# Reading a nanobody interface, one mutant at a time

The target is a PhoU domain-containing protein from Chloroflexota.

Target sequence: MSEIALLRQQIEFELVAMRRGLTGLASGRARHDFIHASMSRIGTCQDHLAHHLGDNTATMMVCQIYIDTMEQVLPQE

Starting nanobody, numbered sequentially rather than by an antibody scheme: DVQLQASGGGSVQAGGSLRLSCVASQNIFDFPVLGWYRQVPGSQRERVALITNSGAAYAGSVEGRFTISRDNAKNSIYLQMNNLKPEDSAVYYCRAFRWGSYWGQGTQVTVSS

In silico complex, binder last:
Amino acid sequence: MSEIALLRQQIEFELVAMRRGLTGLASGRARHDFIHASMSRIGTCQDHLAHHLGDNTATMMVCQIYIDTMEQVLPQE
Amino acid sequence: DVQLQASGGGSVQAGGSLRLSCVASQNIFDFPVLGWYRQVPGSQRERVALITNSGAAYAGSVEGRFTISRDNAKNSIYLQMNNLKPEDSAVYYCRAFRWGSYWGQGTQVTVSS
């Protein structure tokens, strides 16, 4: 698996975990703070992607993974 | 829940400029991703520009000509469109992403040769 593919997979994993954690939060402020903290942790992976792909492509990729992940309905257990 | 109001469209000759605005009903610093999309009749909406706290990204067809920006104090995002081409003619939509996404109403941009 390429380094780019591993970085994408790591970002996807972090965003899925973030979305699952959000399902347990009741307040919009708590959700907001949680999202921003999680995106900061993803930023390191984004910086590595930008080294390989350039800033524009890396930013677009992370944004699209965010969008795809947050628009999916997560199972409720 | 979140309302977005897009404006600033109009008619312009090729090579011209327009600035689109989108005002949100809630604080936009709460949205990790904000963006502009466009749609030509008969096609799907396509991504034009996205912005985060870390930076902006653009579709290849508009890179170097369009600039997305935001003003948190005014709860607004903008799209500065320079060197417009007839192929940029479309309905432009703003979109905001938090733990779901919200669309603005479209604003028409028409670029004539």

All structures here are modelled, so every effect on binding is a prediction, not a measurement.

## 1. V33N and G100Y

In what direction, if any, would V33N with G100Y move binding?

Prediction: Sharply downward. The starting binder's V33, in CDR1, rests against target C63 and Y66, while G100 in CDR3 only grazes target M70. The mutant cannot be placed reliably, so its contacts are unknown. A polar amide may suit that greasy patch poorly, or tyrosine may crowd the loop. The starting design remains the current lead.

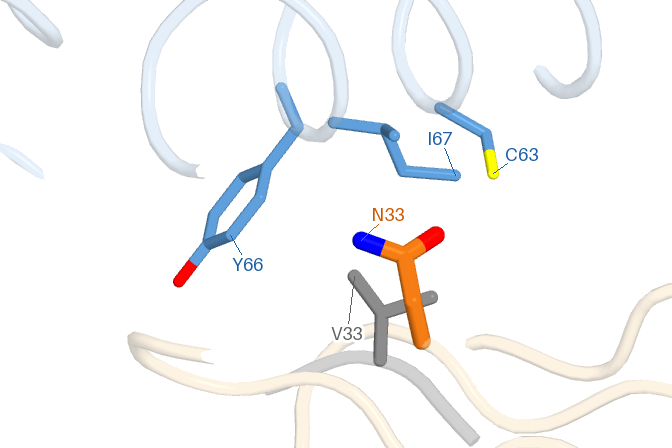
V33N near target C63, Y66 and I67, with the old side chain gray, the new one orange and target residues blue. Here and below, any dashes link polar atoms that lie close in one sampled model; some don't hold up in repeat predictions, and the text doesn't count them.

## 2. N53K and S101N

Would N53K with S101N likely compromise the binder's hold?

Prediction: Yes, likely weakening it. Position 53, in CDR2, has no lasting target contact as either residue. In CDR3, S101 hydrogen-bonds to target E71, whereas asparagine hardly reaches it. Losing that bond may outweigh a new contact between binder F97 and target M70. Neither substitution is kept.

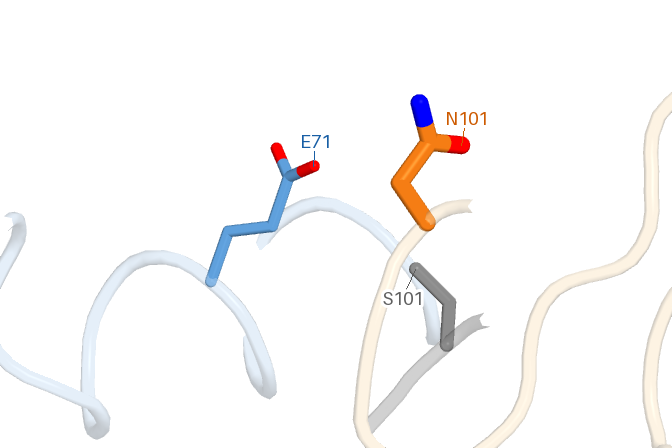
S101N beside target E71.

## 3. A56D and A57M

Would A56D with A57M help or hurt the interaction?

Prediction: Hurt, badly. In CDR2, A57 nestles against target N56, T59 and M60, with binder A56 at the fringe. No dependable pose emerges for the mutant. This close approach may leave little room for a long methionine or a charged aspartate, so both alanines stay.

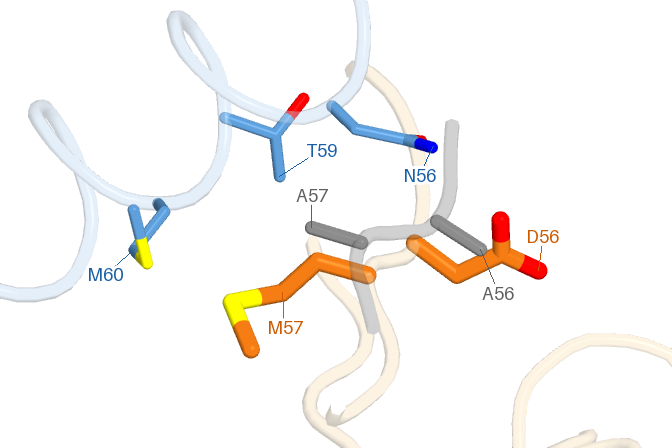
A57M and A56D near target N56, T59 and M60.

## 4. V33I and T52N

With V33I and T52N, is binding increased, decreased or unchanged?

Prediction: Increased. Isoleucine keeps valine's contacts with target C63 and Y66 while offering more nonpolar surface. In CDR2, T52 only brushes target C63, but asparagine settles against it and hydrogen-bonds to target Q46. Amides pair well because each can donate and accept hydrogen bonds. Either substitution could contribute, and this mutant becomes the current lead.

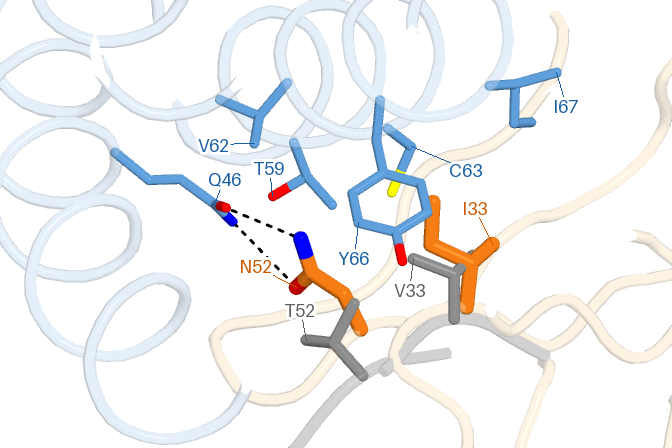
V33I and T52N among target Q46, C63 and Y66.

## 5. N52K and S101D

Which way, if any, would N52K with S101D shift binding?

Prediction: Steeply downward. Lysine preserves the contacts with target Q46 and C63 and adds T59, but brings a charge to a partly nonpolar site. S101, now only skimming target E71, becomes an aspartate that probably repels it. Binder P32 also loses target M39, and binder W99 trades target R31 for M70. The current lead stands.

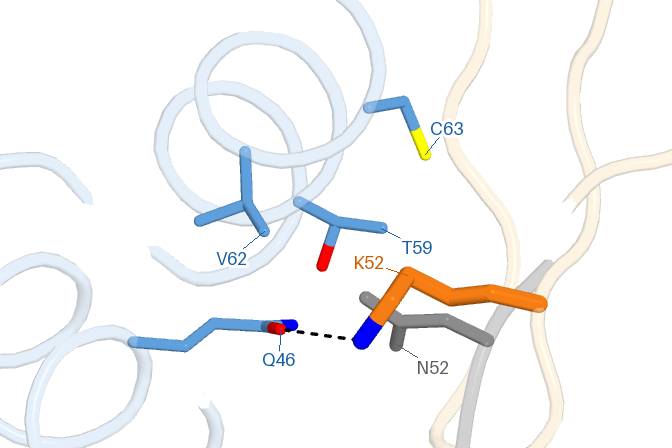
N52K near target Q46, T59 and C63.

## 6. I33W and G55T

Would I33W with G55T likely loosen the binder's grip?

Prediction: Yes, severely. Tryptophan extends beyond isoleucine's partners, target C63 and Y66, to T59 and V62. Yet binder N52 loses target C63, and the framework's E63 loses target N56, suggesting that the large ring displaces its neighbours. CDR2 position 55 remains marginal as glycine or threonine. Both are discarded.

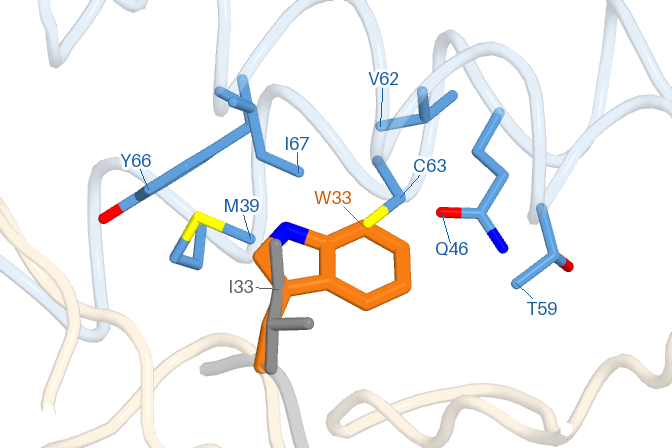
I33W against target T59, V62, C63 and Y66.

## 7. S54Y and F97E

Would S54Y with F97E help or hurt?

Prediction: Neither, really. In CDR2, tyrosine retains serine's contact with target Q46, adds G43 and hydrogen-bonds to the backbone of target M39. In CDR3, glutamate keeps phenylalanine's contact with target I67 and adds Y66, but puts a negative charge near target E71. Gains and repulsion may cancel, and the current lead is unchanged.

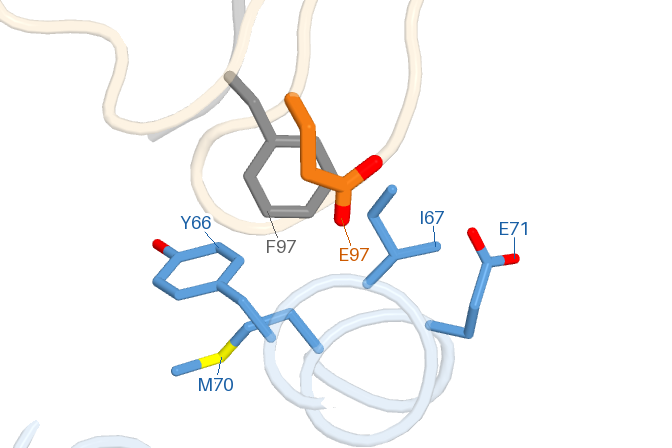
F97E near target Y66, I67 and E71.

## 8. Y58L and R95F

Do Y58L and R95F leave binding increased, decreased or unchanged?

Prediction: Increased. CDR2 position 58 hydrogen-bonds to target N56 through its backbone, which leucine does just as tyrosine did. In CDR3, R95 gives up a salt bridge with target E71, and phenylalanine lies against target I67 instead. Binder F29 gains target H36, while binder R98 and W99 gain target H32. Covering nonpolar surface may be worth more here than the ion pair, though leucine could share the credit. Both enter the current lead.

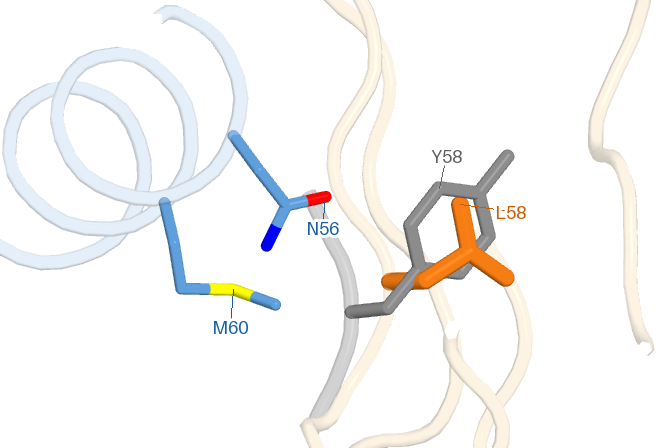
Y58L near target N56 and M60.

## 9. I33T and Y102R

In what direction, if any, would I33T with Y102R move binding?

Prediction: Downward. I33 now spans target C63, Y66 and I67, while the smaller, more polar threonine holds only C63. Binder D30 also loses target H32. CDR3 position 102 stays clear of the target either way, so thinner packing at 33 is the likelier cause. Neither is kept.

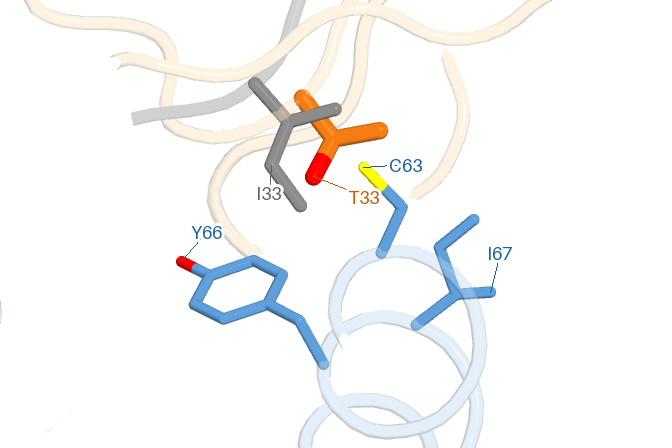
I33T beside target C63, Y66 and I67.

## 10. L58F and Y102F

Would L58F with Y102F likely compromise the hold?

Prediction: Yes, probably. The backbone bond from position 58 to target N56 survives, and position 102 still makes no consistent contact. Elsewhere, binder F29, P32 and R98 lose target H36, I35 and H32 respectively, though binder W99 gains target L22. The contacts at the substituted sites do not explain this shift. The current lead stays.

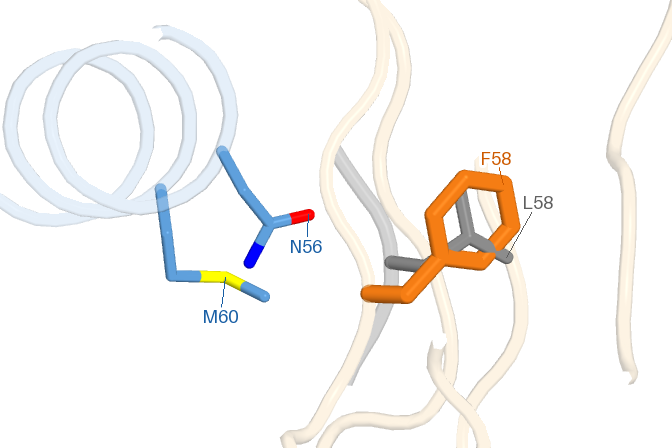
L58F near target N56 and M60.

## 11. N52R and F95Y

Would N52R with F95Y help or hurt the interaction?

Prediction: Hurt, considerably. Arginine still touches target C63 but forfeits asparagine's hydrogen bond to Q46. Tyrosine meets target I67 as phenylalanine does, bringing a hydroxyl to a greasy spot. Binder F29, D30 and P32 all shed contacts. As with lysine, a long cation may fit position 52 poorly, though neither is tested alone. Both substitutions are dropped.

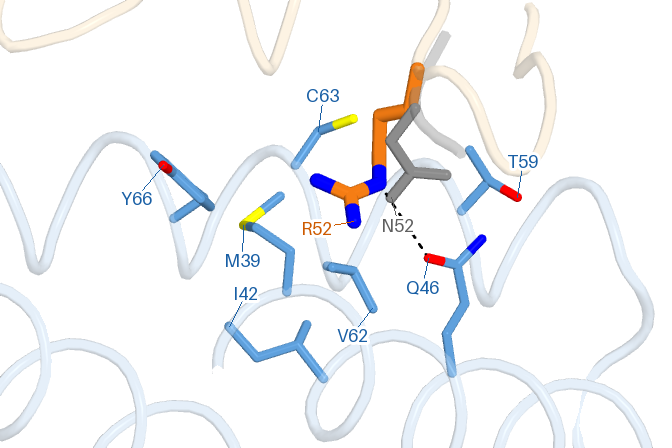
N52R near target Q46 and C63.

## 12. D30Y and F97T

With D30Y and F97T, is binding increased, decreased or unchanged?

Prediction: Essentially unchanged. In CDR1, tyrosine leans on target H32 as aspartate does. F97 now covers target Y66, I67, M70 and E71, while threonine retains only Y66, and binder I33 loses target I67. The contacts do not explain why this costs so little. The current lead is retained.

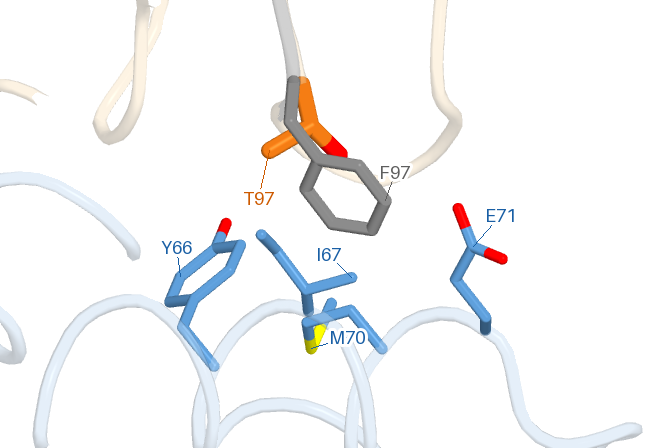
F97T beside target Y66, I67, M70 and E71.

## 13. F29L and F97M

Which way, if any, would F29L with F97M shift binding?

Prediction: Upward. In CDR1, leucine gives up phenylalanine's contact with target H36. Methionine at 97 preserves the contacts with target Y66, I67, M70 and E71, and binder L50 gains target I67. A flexible nonpolar chain may follow this surface better than a rigid ring, although F29L could also contribute. This mutant becomes the current lead.

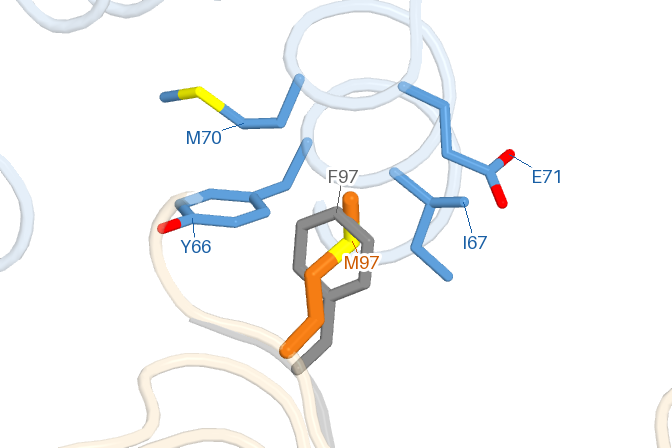
F97M against target Y66, I67, M70 and E71.

## 14. P32V and N52F

Would P32V with N52F likely weaken the binder's hold?

Prediction: Yes, it likely would. In CDR1, valine keeps proline's contacts with target M39 and Y66 but misses I35. Phenylalanine spreads across target M39, Q46, V62, C63 and Y66, yet cannot make asparagine's hydrogen bond. Binder R47 and S101 gain hydrogen bonds, while D30, L50 and S54 lose contacts. Wider coverage apparently fails to replace a specific fit, and neither substitution is kept.

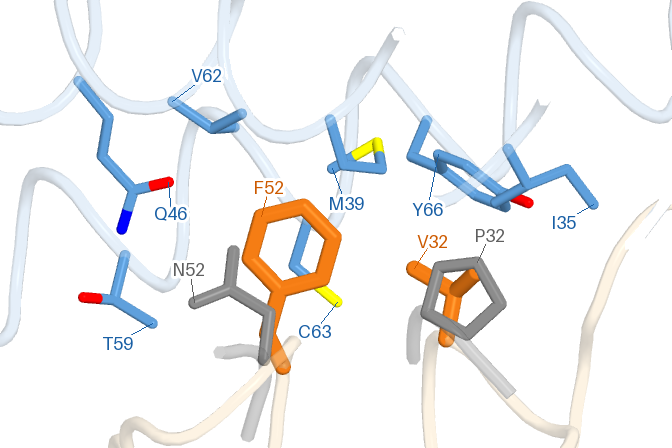
N52F and P32V among target I35, M39, Q46, C63 and Y66.

## 15. L50P and A59V

Would L50P with A59V help or hurt?

Prediction: Hurt, greatly. In CDR2, L50 lies across target M60, C63 and I67, and proline falls short of I67. Valine at 59, replacing an alanine that grazes target M60, forms a backbone hydrogen bond to target N56. Nearby contacts reshuffle, with binder R47 losing target M60 and binder A57 losing target N56. Proline lacks a backbone NH and may distort the strand. The current lead stands.

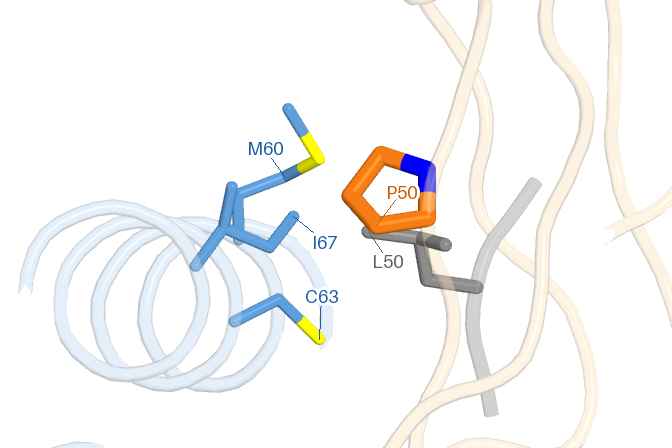
L50P near target M60, C63 and I67.

## 16. D30M and R98Y

Do D30M and R98Y leave binding increased, decreased or unchanged?

Prediction: Decreased. Methionine largely lets go of target H32, which D30 touches. In CDR3, tyrosine keeps R98's backbone hydrogen bond to target Y66 and adds I35. Binder W99 loses I35 and moves toward target L22 and T23, so the new ring may be taking its place. Neither is carried forward.

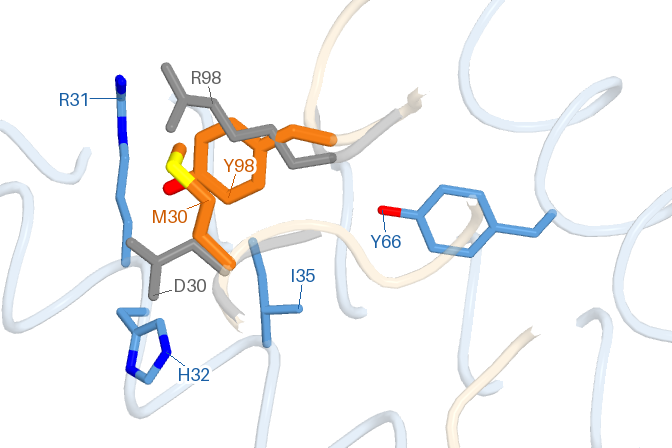
R98Y and D30M near target H32, I35 and Y66.

## 17. N52Q and S54Y

In what direction, if any, would N52Q with S54Y move binding?

Prediction: No direction; it stays about level. Glutamine keeps asparagine's hydrogen bond to target Q46 and its contact with C63, adding T59. Unlike serine, tyrosine at 54 finds no stable partner this time, and binder L50 loses target I67. A neutral amide at 52 seems to preserve what matters. The current lead stays.

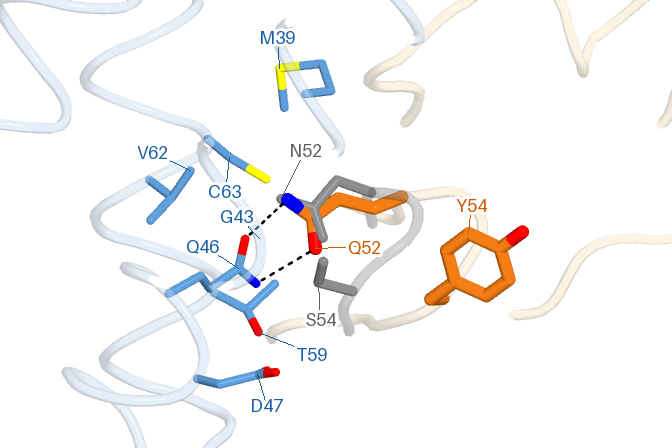
N52Q and S54Y near target Q46, T59 and C63.

## 18. S54D and R98Y

Would S54D with R98Y likely compromise the hold?

Prediction: Yes, most likely. S54 touches target Q46, whereas aspartate puts its charge near target D47, probably repelling it. Tyrosine at 98 again keeps the backbone bond to target Y66 and takes up I35, while binder W99 leaves target R31 and I35 for R19, L22 and T23. The repeated displacement casts suspicion on R98Y, without isolating it. Neither is kept.

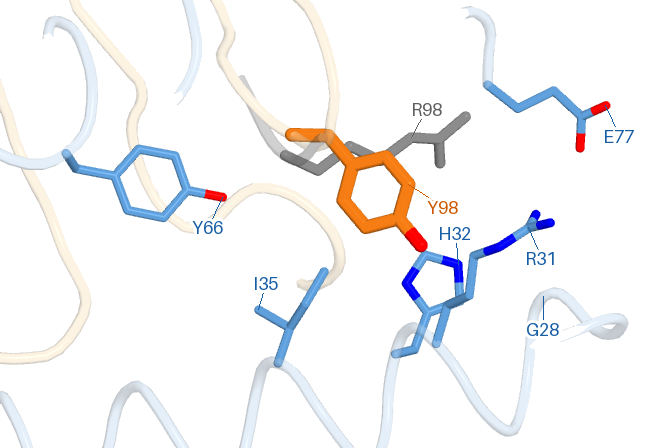
R98Y near target R31, I35 and Y66.

## The resulting design

The best design overall is mutant 13, which carries F29L, V33I, T52N, Y58L, R95F and F97M. It is predicted to bind far better than the starting nanobody, with a confidently modelled interface.

Final sequence: DVQLQASGGGSVQAGGSLRLSCVASQNILDFPILGWYRQVPGSQRERVALINNSGAALAGSVEGRFTISRDNAKNSIYLQMNNLKPEDSAVYYCFAMRWGSYWGQGTQVTVSS

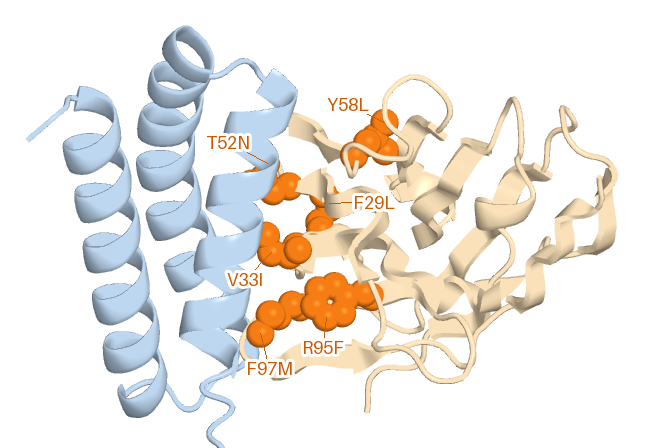
The final complex, with the target pale blue, the binder pale orange and side chains that differ from the start as orange spheres.

## What this target wants

Substitutions came in pairs, so single-position preferences are inferences. The predictions favor moderately sized nonpolar side chains over the helical patch formed by target M60, C63, Y66, I67 and M70. Binder I33, L50, F95 and M97 cover it, with P32 extending to target I35 and M39. Position 33 looks selective, favoring isoleucine over polar or very large residues, while 97 tolerates more variety.

Around that core, the predictions favor a neutral amide at binder 52 to pair with target Q46, small alanines at 56 and 57, and leucine at 58. Binder L58 and R98 make backbone hydrogen bonds to target N56 and Y66, framework R47 bonds to target Q64, and binder W99 rests on target R31 and I35.

The predictions disfavor long cations or phenylalanine at binder 52, proline at 50, tyrosine at 98, and aspartates at 54 or 101, close to target D47 and E71. They favor a snug fit that leaves neighbouring contacts intact over a larger side chain that simply touches more of the target.